The binder covers a surface of helices and adjoining loops on an SGNH/GDSL hydrolase family protein from Alicyclobacillus, where hydrophobic side chains lie among polar and charged ones.

The target's sequence is: MNRKDESKRKKVGQPMRIVCAGDSLTRGVSLIRGRLRIVENPYPKLLEQSLRSAFGATTALGEITVTNRGAFNDNSSSLLKRLAKDVLSEEPDIVVIEIGANDCDFRWNEVAEAPDLEHTPYVPLERFASNIERMVEQIQEAGAKPLLLTLLPLDPVRYYRHLSKRFGTGIAHWIACCGGIEHWHNRYDEALRQCVGKLGVDHIDVRARDGQVQLWRSMLSDDGIHLTATGYQHVSSMVFSSLFALRLVNPGTVSETAAEPHIVS

The starting design, a 74-residue minibinder, is: EPERVTPDELDEAFERFMDRLFRRLSGDDGSSRSVSFGSLSSSDHREFERFAIRFVRLARANDLDALRALIRAV

Structure prediction before any mutation:
């Protein structure tokens, strides 16, 4: 896709387009009263609200948009497959990527049926890393700036309880072979960190150091893998802060077309 | 009579303001900024967001007295 030809026209209040791409944690899924529901305010919606609060509804950047392209059950392979059609077609300036939680997951019905066999995750670790690199490349080739979140923490106790209730305790053998739910998840987080470090791409380290385990657990729904409303607010605030800290959005570079060039009195 | 603030001057002032605010909220993690926000509490992130929104609003309104007061409060 060709970039819009900005070189031959005056810059006219061009909108800032942010697309949030990812899985259920971008979509806004939460376990509420035993059912998976989409919350009223997923993080992309909250982020748009915060940006509009800062820049105003009718400024030259009053056309800041944050589009939610989260999809249930997406992994890095399925997101990569739809990236051009569902994400890049929006002609974004910034693409926020949150993906990986489903990559490291297993077909638990198969694990339960054959607990002593080796099982393959939905997306093997090396494929996960390759998919991230390819997404970053495609986003950059389209003229957009990628911003990746590291994997959001899960609660392994709640998640095991959720899984064993559905599939039985026989799955525990394979989980132990993997070093435990949290350890296995951390391997994918580590691979993502190595990938963004190698590529030099902007990212948000959501899991920094951590004495914050209890904070994240307080923000997860009862299944241990989806966020509460408070969790979505927290993610929104982290992304908002990072956009400014990484200079992806700046207060002083807001539209020159809605306001005349610098004017003395 | 004070000069009007240019967009570049606003970006520089904002960067210094955000650096100060981040250090205050996270404790001293050195002289360099990090994008590791996982060390901040939920309320610290919301405070960061609140100050940033207010800074941008005041800058766009060209309310330099309120901007100086906000920066001083950090």
């Amino acid at each position: 896709m060709n970039r819009k030809d900005e070189s031959k026209r005056k810059k006219v209040g061009q909108p800032m387009r942010i697309v949030c791409a990812g899985d259920s944690l971008t979509r806004g899924v939460s376990l509420i009263r035993g059912r998976l529901r989409i919350v009223e305010n997923p993080y992309p919606k909250l982020l748009e609200q915060s940006l509009r609060s800062a820049f105003g509804a009718t400024t030259a950047l009053g056309e800041i948009t944050v589009t939610n392209r989260g999809a249930f059950n997406d992994n890095s392979s399925s997101l990569l497959k739809r990236l051009a059609k569902d994400v890049l077609s929006e002609e974004p300036d910034i693409v926020v990527i949150e993906i990986g939680a489903n990559d490291c997951d297993f077909r638990w019905n198969e694990v339960a049926e054959a607990p002593d066999l080796e099982h393959t995750p939905y997306v093997p670790l090396e494929r996960f890393a390759s998919n991230i690199e390819r997404m970053v490349e495609q986003i950059q080739e389209a003229g957009a700036k990628p911003l990746l979140l590291t994997l959001l923490p899960l609660d392994p106790v709640r998640y095991y309880r959720h899984l064993s209730k559905r599939f039985g305790t026989g799955i525990a053998h394979w989980i132990a072979c993997c070093g435990g739910i949290e350890h296995w998840h951390n391997r994918y987080d580590e691979a993502l960190r190595q990938c963004v470090g190698k590529l030099g791409v902007d990212h948000i380290d959501v899991r920094a150091r951590d004495g914050q385990v209890q904070l994240w657990r307080s923000m997860l729904s009862d299944d241990g893998i989806h966020l509460t409303a408070t969790g979505y607010q927290h993610v929104s605030s982290m992304v908002f802060s990072s956009l400014f800290a990484l200079r992806l959005v700046n207060p002083g570079t807001v539209s020159e077309t809605a306001a005349e060039p610098h004017i003395v009195s | 009579e004070p000069e009007r603030v240019t967009p570049d001057e606003l970006d520089e002032a904002f960067e210094r303001f955000m650096d100060r605010l981040f250090r205050r909220l996270s404790g001293d993690d050195g002289s360099s900024r990090s994008v590791s926000f996982g060390s901040l509490s939920s309320s610290d992130h919301r405070e960061f967001e609140r100050f940033a929104i207010r800074f941008v609003r005041l800058a766009r309104a060209n309310d330099l007295d309120a901007l100086r007061a906000l920066i001083r409060a950090v």

All structures and binding effects here are computational predictions, with no experimental measurements behind them. Each variant is made from and compared with the reference, the best design so far.

Rank I53K against the starting design: which binds the target more strongly? The reference is predicted to bind far more strongly. Ile53, in the binder's second helix, rests against the target's Ser50, Ser53, Ala54 and Phe240. With lysine, the binder cannot be placed reliably, plausibly because burying a charge in this patch is costly.

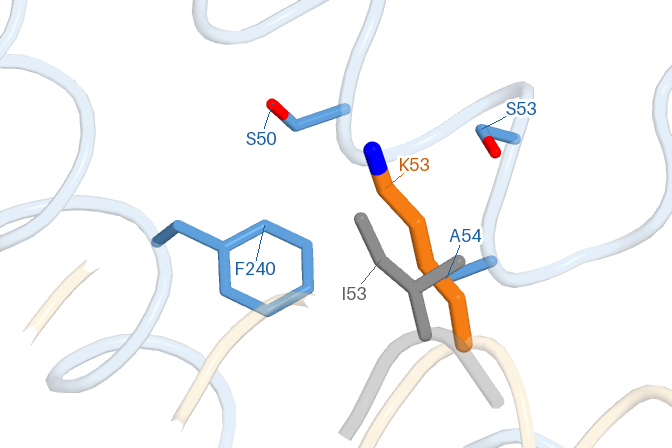
I53K beside target Ser50, Ser53, Ala54 and Phe240, with the old side chain gray, the new one orange and target residues blue. Dashes in these pictures mark polar contacts in a single prediction; only those that persist from model to model count as bonds in the text.

Would you expect V56A to help this binder engage the target? No, it is predicted to hinder engagement. One turn along the same helix, Val56 fits against target Ala54, Phe55, Phe244 and Pro251. The variant has no dependable bound arrangement, and alanine may be too small to fill this space.

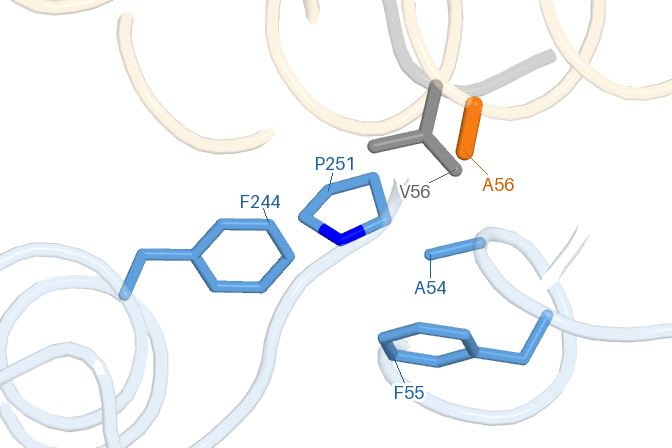
V56A among target Ala54, Phe55, Phe244 and Pro251.

Would the binder bind better or worse after A52V? Better, by prediction, and this variant becomes the reference. Ala52 in the second helix touches only target Phe240, whereas valine also reaches Phe244, probably filling spare room beside the rings. Elsewhere, binder Met18 and Phe55 gain contact with target Ala245 and Pro251, respectively.

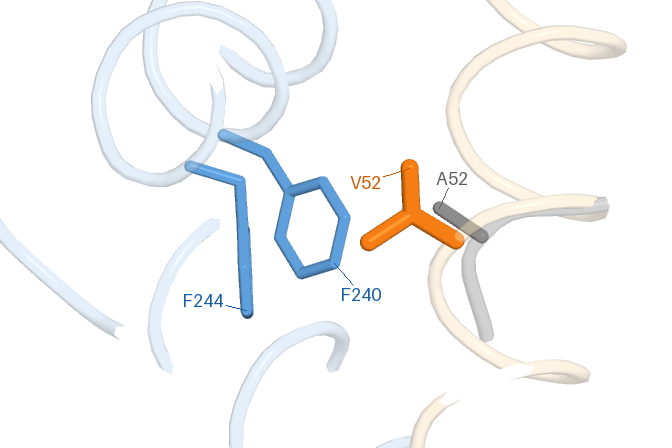
A52V next to target Phe240 and Phe244.

Does R33K strengthen how the binder holds onto the target? No, computed binding stays roughly where it was, and Arg33 is kept. Lysine at this loop position gives up contact with target Gly200 and Val201 but preserves the salt bridge to Asp202 and backbone pairing with His203, which may be what matters here.

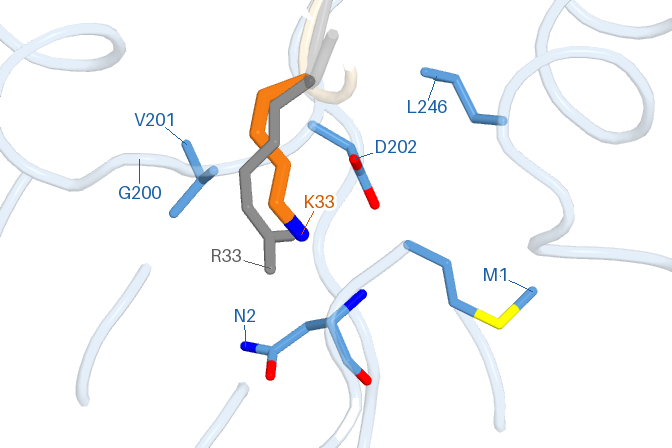
R33K near target Gly200, Val201 and Asp202.

Does the F14L variant retain less affinity for the target than the reference? Yes, it is predicted to retain less. Phe14 in the binder's first helix lies against target Phe244 and Pro251. The smaller leucine reaches only Pro251, suggesting that the contact between aromatic rings is valuable.

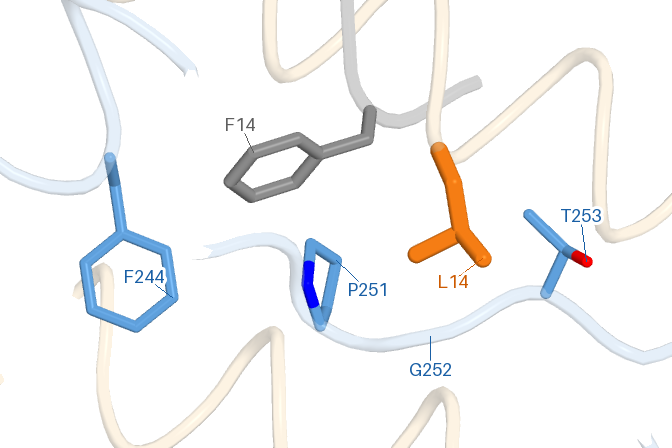
F14L beside target Phe244 and Pro251.

Does G38Q favour binding or disfavour it? Neither, the prediction suggests, so Gly38 stays. This loop glycine only grazes target Asp205, Ala208, Arg209 and Gln212. Glutamine merely brushes Gln212, apparently finding no useful partner for its side chain.

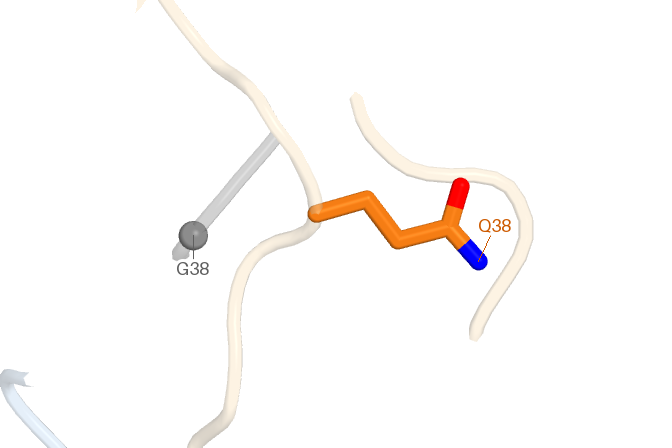
G38Q, with the old binder laid onto the new pose and no target residue close enough to draw.

Rank S41D against the reference: which binds more strongly? Neither; they look equivalent as modelled, and Ser41 remains. The loop serine lightly touches target Gln212 and His234, while aspartate skims Leu215 and forms no salt bridge. A new backbone hydrogen bond from binder Gly38 to target Gln212 brings no evident advantage.

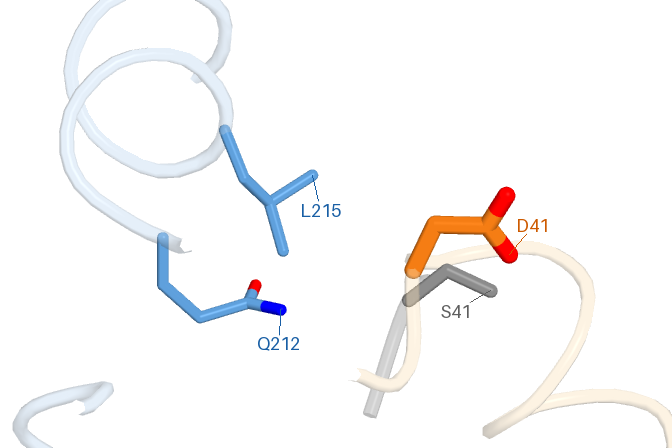
S41D near target Gln212 and Leu215.

Would you expect R46K to help the binder engage? No, predicted engagement seems unaffected, and the reference stands. Arg46 in the second helix hydrogen-bonds to target Gln233, whereas lysine only grazes Gln233 and Ser237. That bond may be dispensable, or offset by a new salt bridge between binder Asp11 and target Arg247.

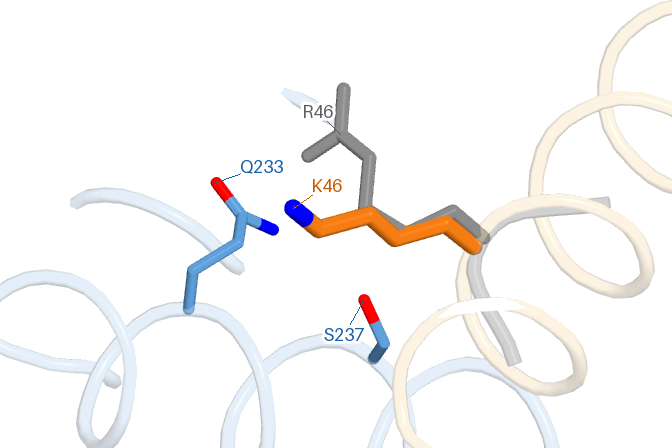
R46K beside target Gln233 and Ser237.

Would the binder bind better or worse after V56L? Worse, according to the prediction. Leucine keeps valine's partners, but binder Phe55 loses target Pro251, and binder Arg57 loses contacts with target Ser53 and Ala54. Since alanine also fares worse, the site seems sized for valine, with leucine perhaps pushing its neighbours away.

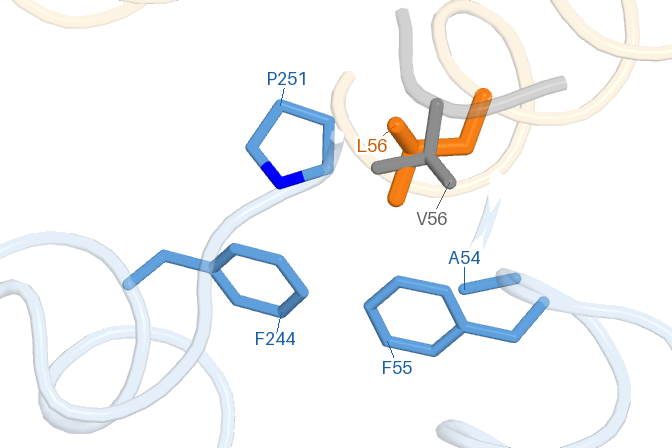
V56L among target Ala54, Phe55, Phe244 and Pro251.

Does R60V strengthen the binder's hold? No, modelled binding stays about level, and Arg60 is retained. At this second-helix position, both side chains touch target Phe55. Only arginine hydrogen-bonds to its backbone, so that bond appears to contribute little.

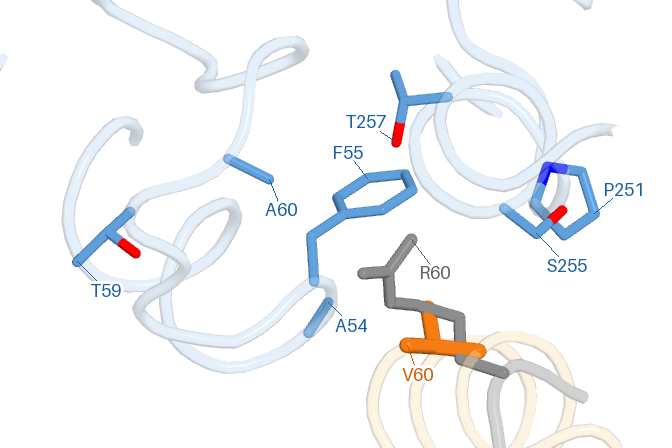
R60V near target Ala54, Phe55 and Pro251.

Does the D29P variant retain less affinity than the reference? No, it is predicted to hold more, and it becomes the reference. Neither residue at this loop position makes lasting contact with the target, so contacts do not explain the gain. Proline restricts the backbone and might steady the loop.

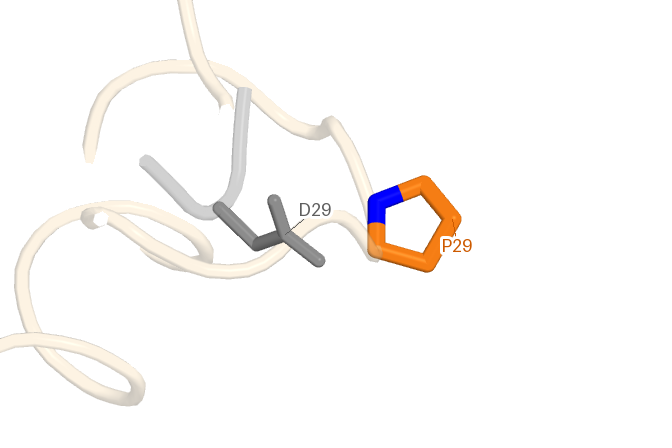
D29P, with the old binder overlaid on the new pose and no target residue near enough to show.

Does E49F favour binding or disfavour it? It is computed to disfavour it. Glu49 in the second helix hydrogen-bonds to target Ser50 and Ser237 while leaning on Phe240. Phenylalanine still touches Ser50 and Phe240 but cannot make those bonds, probably leaving the serine hydroxyls poorly satisfied.

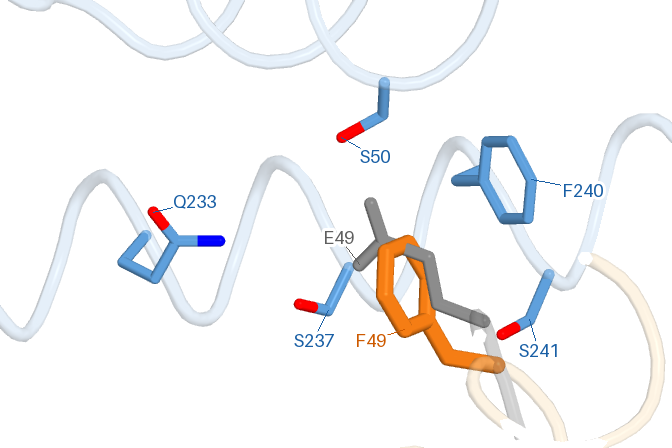
E49F beside target Ser50, Ser237 and Phe240.

Rank G30L against the reference: which binds more strongly? Neither; the predictions look alike, and Gly30 stays. This loop glycine has no persistent target contact, and leucine only just reaches target Ala245, presumably burying too little surface to matter.

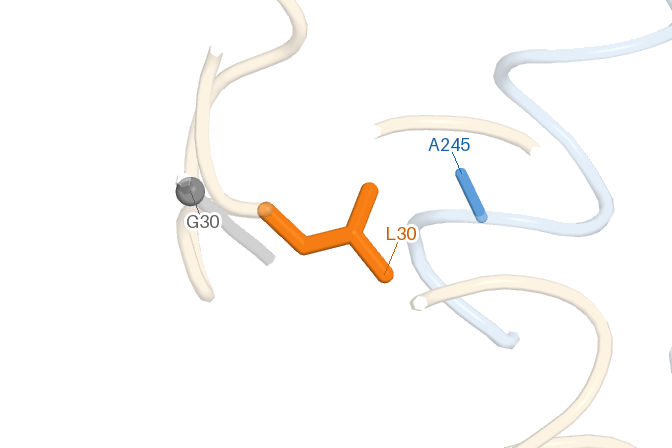
G30L near target Ala245, with the old binder laid onto the new pose.

Would you expect L40F to help the binder engage? Yes, it is predicted to help, and it is carried forward. The loop leucine grazes target His234, and phenylalanine grazes Gln212 and Leu215, which explains little. The benefit may be indirect: binder Ser34 gains a hydrogen bond to target His203, while binder Val35 and Phe14 gain contact with target Ile204 and Arg247, respectively.

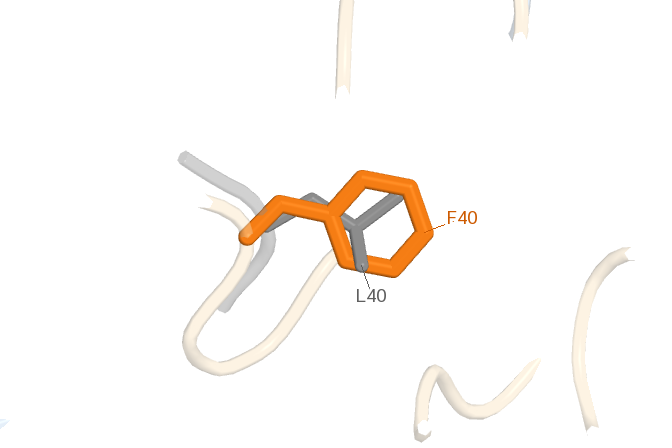
L40F, with no target residue close enough to draw.

Would the binder bind better or worse after V5I, E15D and S39K together? Better, as modelled, and all three enter the reference. Loop position 5 has no stable target contact either way. Asp15 in the first helix keeps glutamate's salt bridge to target Arg247, and loop position 39 trades a backbone hydrogen bond to target Gln212 for a light touch. Binder Glu49 also settles against target Ser237. These contacts offer no clear explanation, and no single substitution can take the credit.

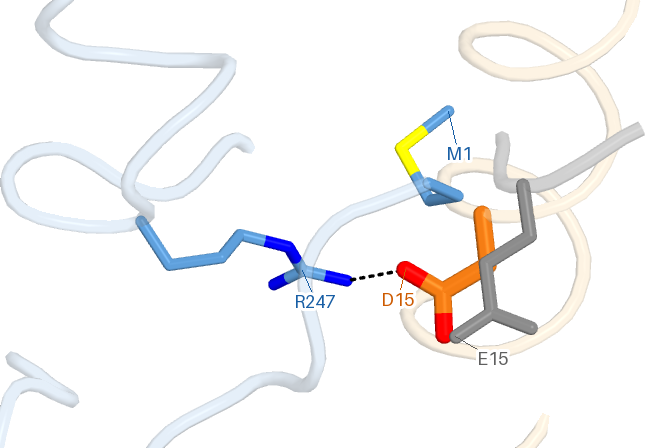
E15D near target Met1 and Arg247.

Does combining D15H, S41V and F48Y strengthen the binder's hold? No, predicted binding gets much weaker. His15 hydrogen-bonds to target Arg247 and Asn250, but the salt bridges from binder positions 11 and 15 to Arg247 disappear, and binder Met18 loses target Phe244. Val41 only brushes target Leu215, and Tyr48 in the second helix touches target Ser241 as phenylalanine does. Lost charge pairing is a plausible cause, though the substitutions are not tested separately.

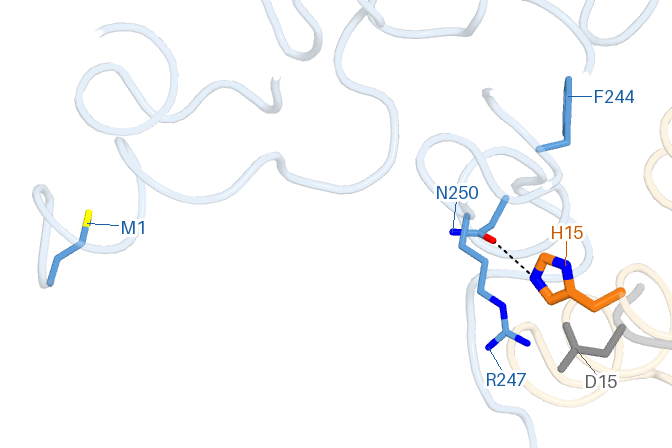
D15H beside target Phe244, Arg247 and Asn250.

Does the V56N variant retain less affinity than the reference? Yes, far less by prediction. Asparagine hydrogen-bonds to the backbone of target Ala54 and Gly252 but loses valine's packing against Ala54, Phe55, Phe244 and Pro251. Alongside alanine and leucine, this suggests that the site needs both a particular size and a nonpolar surface.

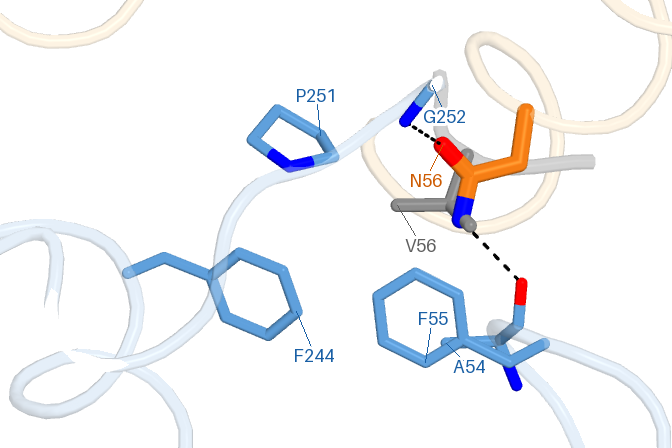
V56N among target Ala54, Phe55, Phe244, Pro251 and Gly252.

The best design overall carries V5I, E15D, D29P, S39K, L40F and A52V, and is predicted to bind far better than the starting design, with a confidently modelled interface.

Its sequence is: EPERITPDELDEAFDRFMDRLFRRLSGDPGSSRSVSFGKFSSSDHREFERFVIRFVRLARANDLDALRALIRAV

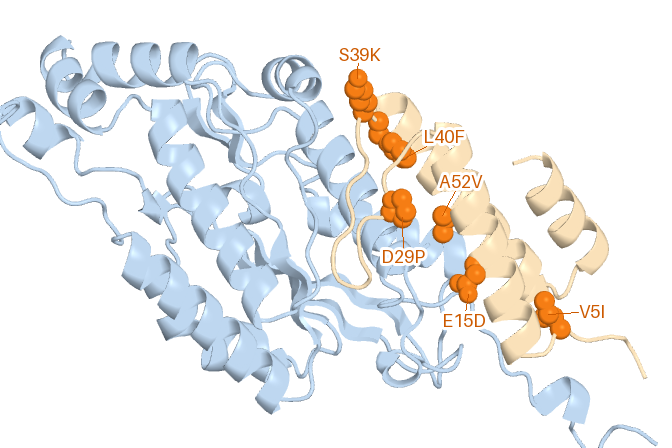
The whole final complex, with the target pale blue, the binder pale orange and side chains that differ from the start as orange spheres.

Against this target, the predictions favour a closely fitted hydrophobic centre: binder Val52, Ile53 and Val56, joined by aromatic Phe14, covering target Ala54, Phe55, Phe240, Phe244 and Pro251. Around it, they favour a hydrogen-bond acceptor at binder position 49 for target Ser50 and Ser237 and, less certainly, acidic residues at binder positions 11 and 15 facing target Arg247. In the binder's loop, which pairs its backbone with target His203 and Asp205, they favour Pro29 and Phe40, possibly through effects on shape.

Binder positions 30, 33, 38, 41, 46 and 60 tolerate the single substitutions tried, without predicted gain. The changes to avoid are a positive charge at 53, a smaller, bulkier or polar replacement for Val56, loss of the ring at 14, and a nonpolar ring in place of Glu49.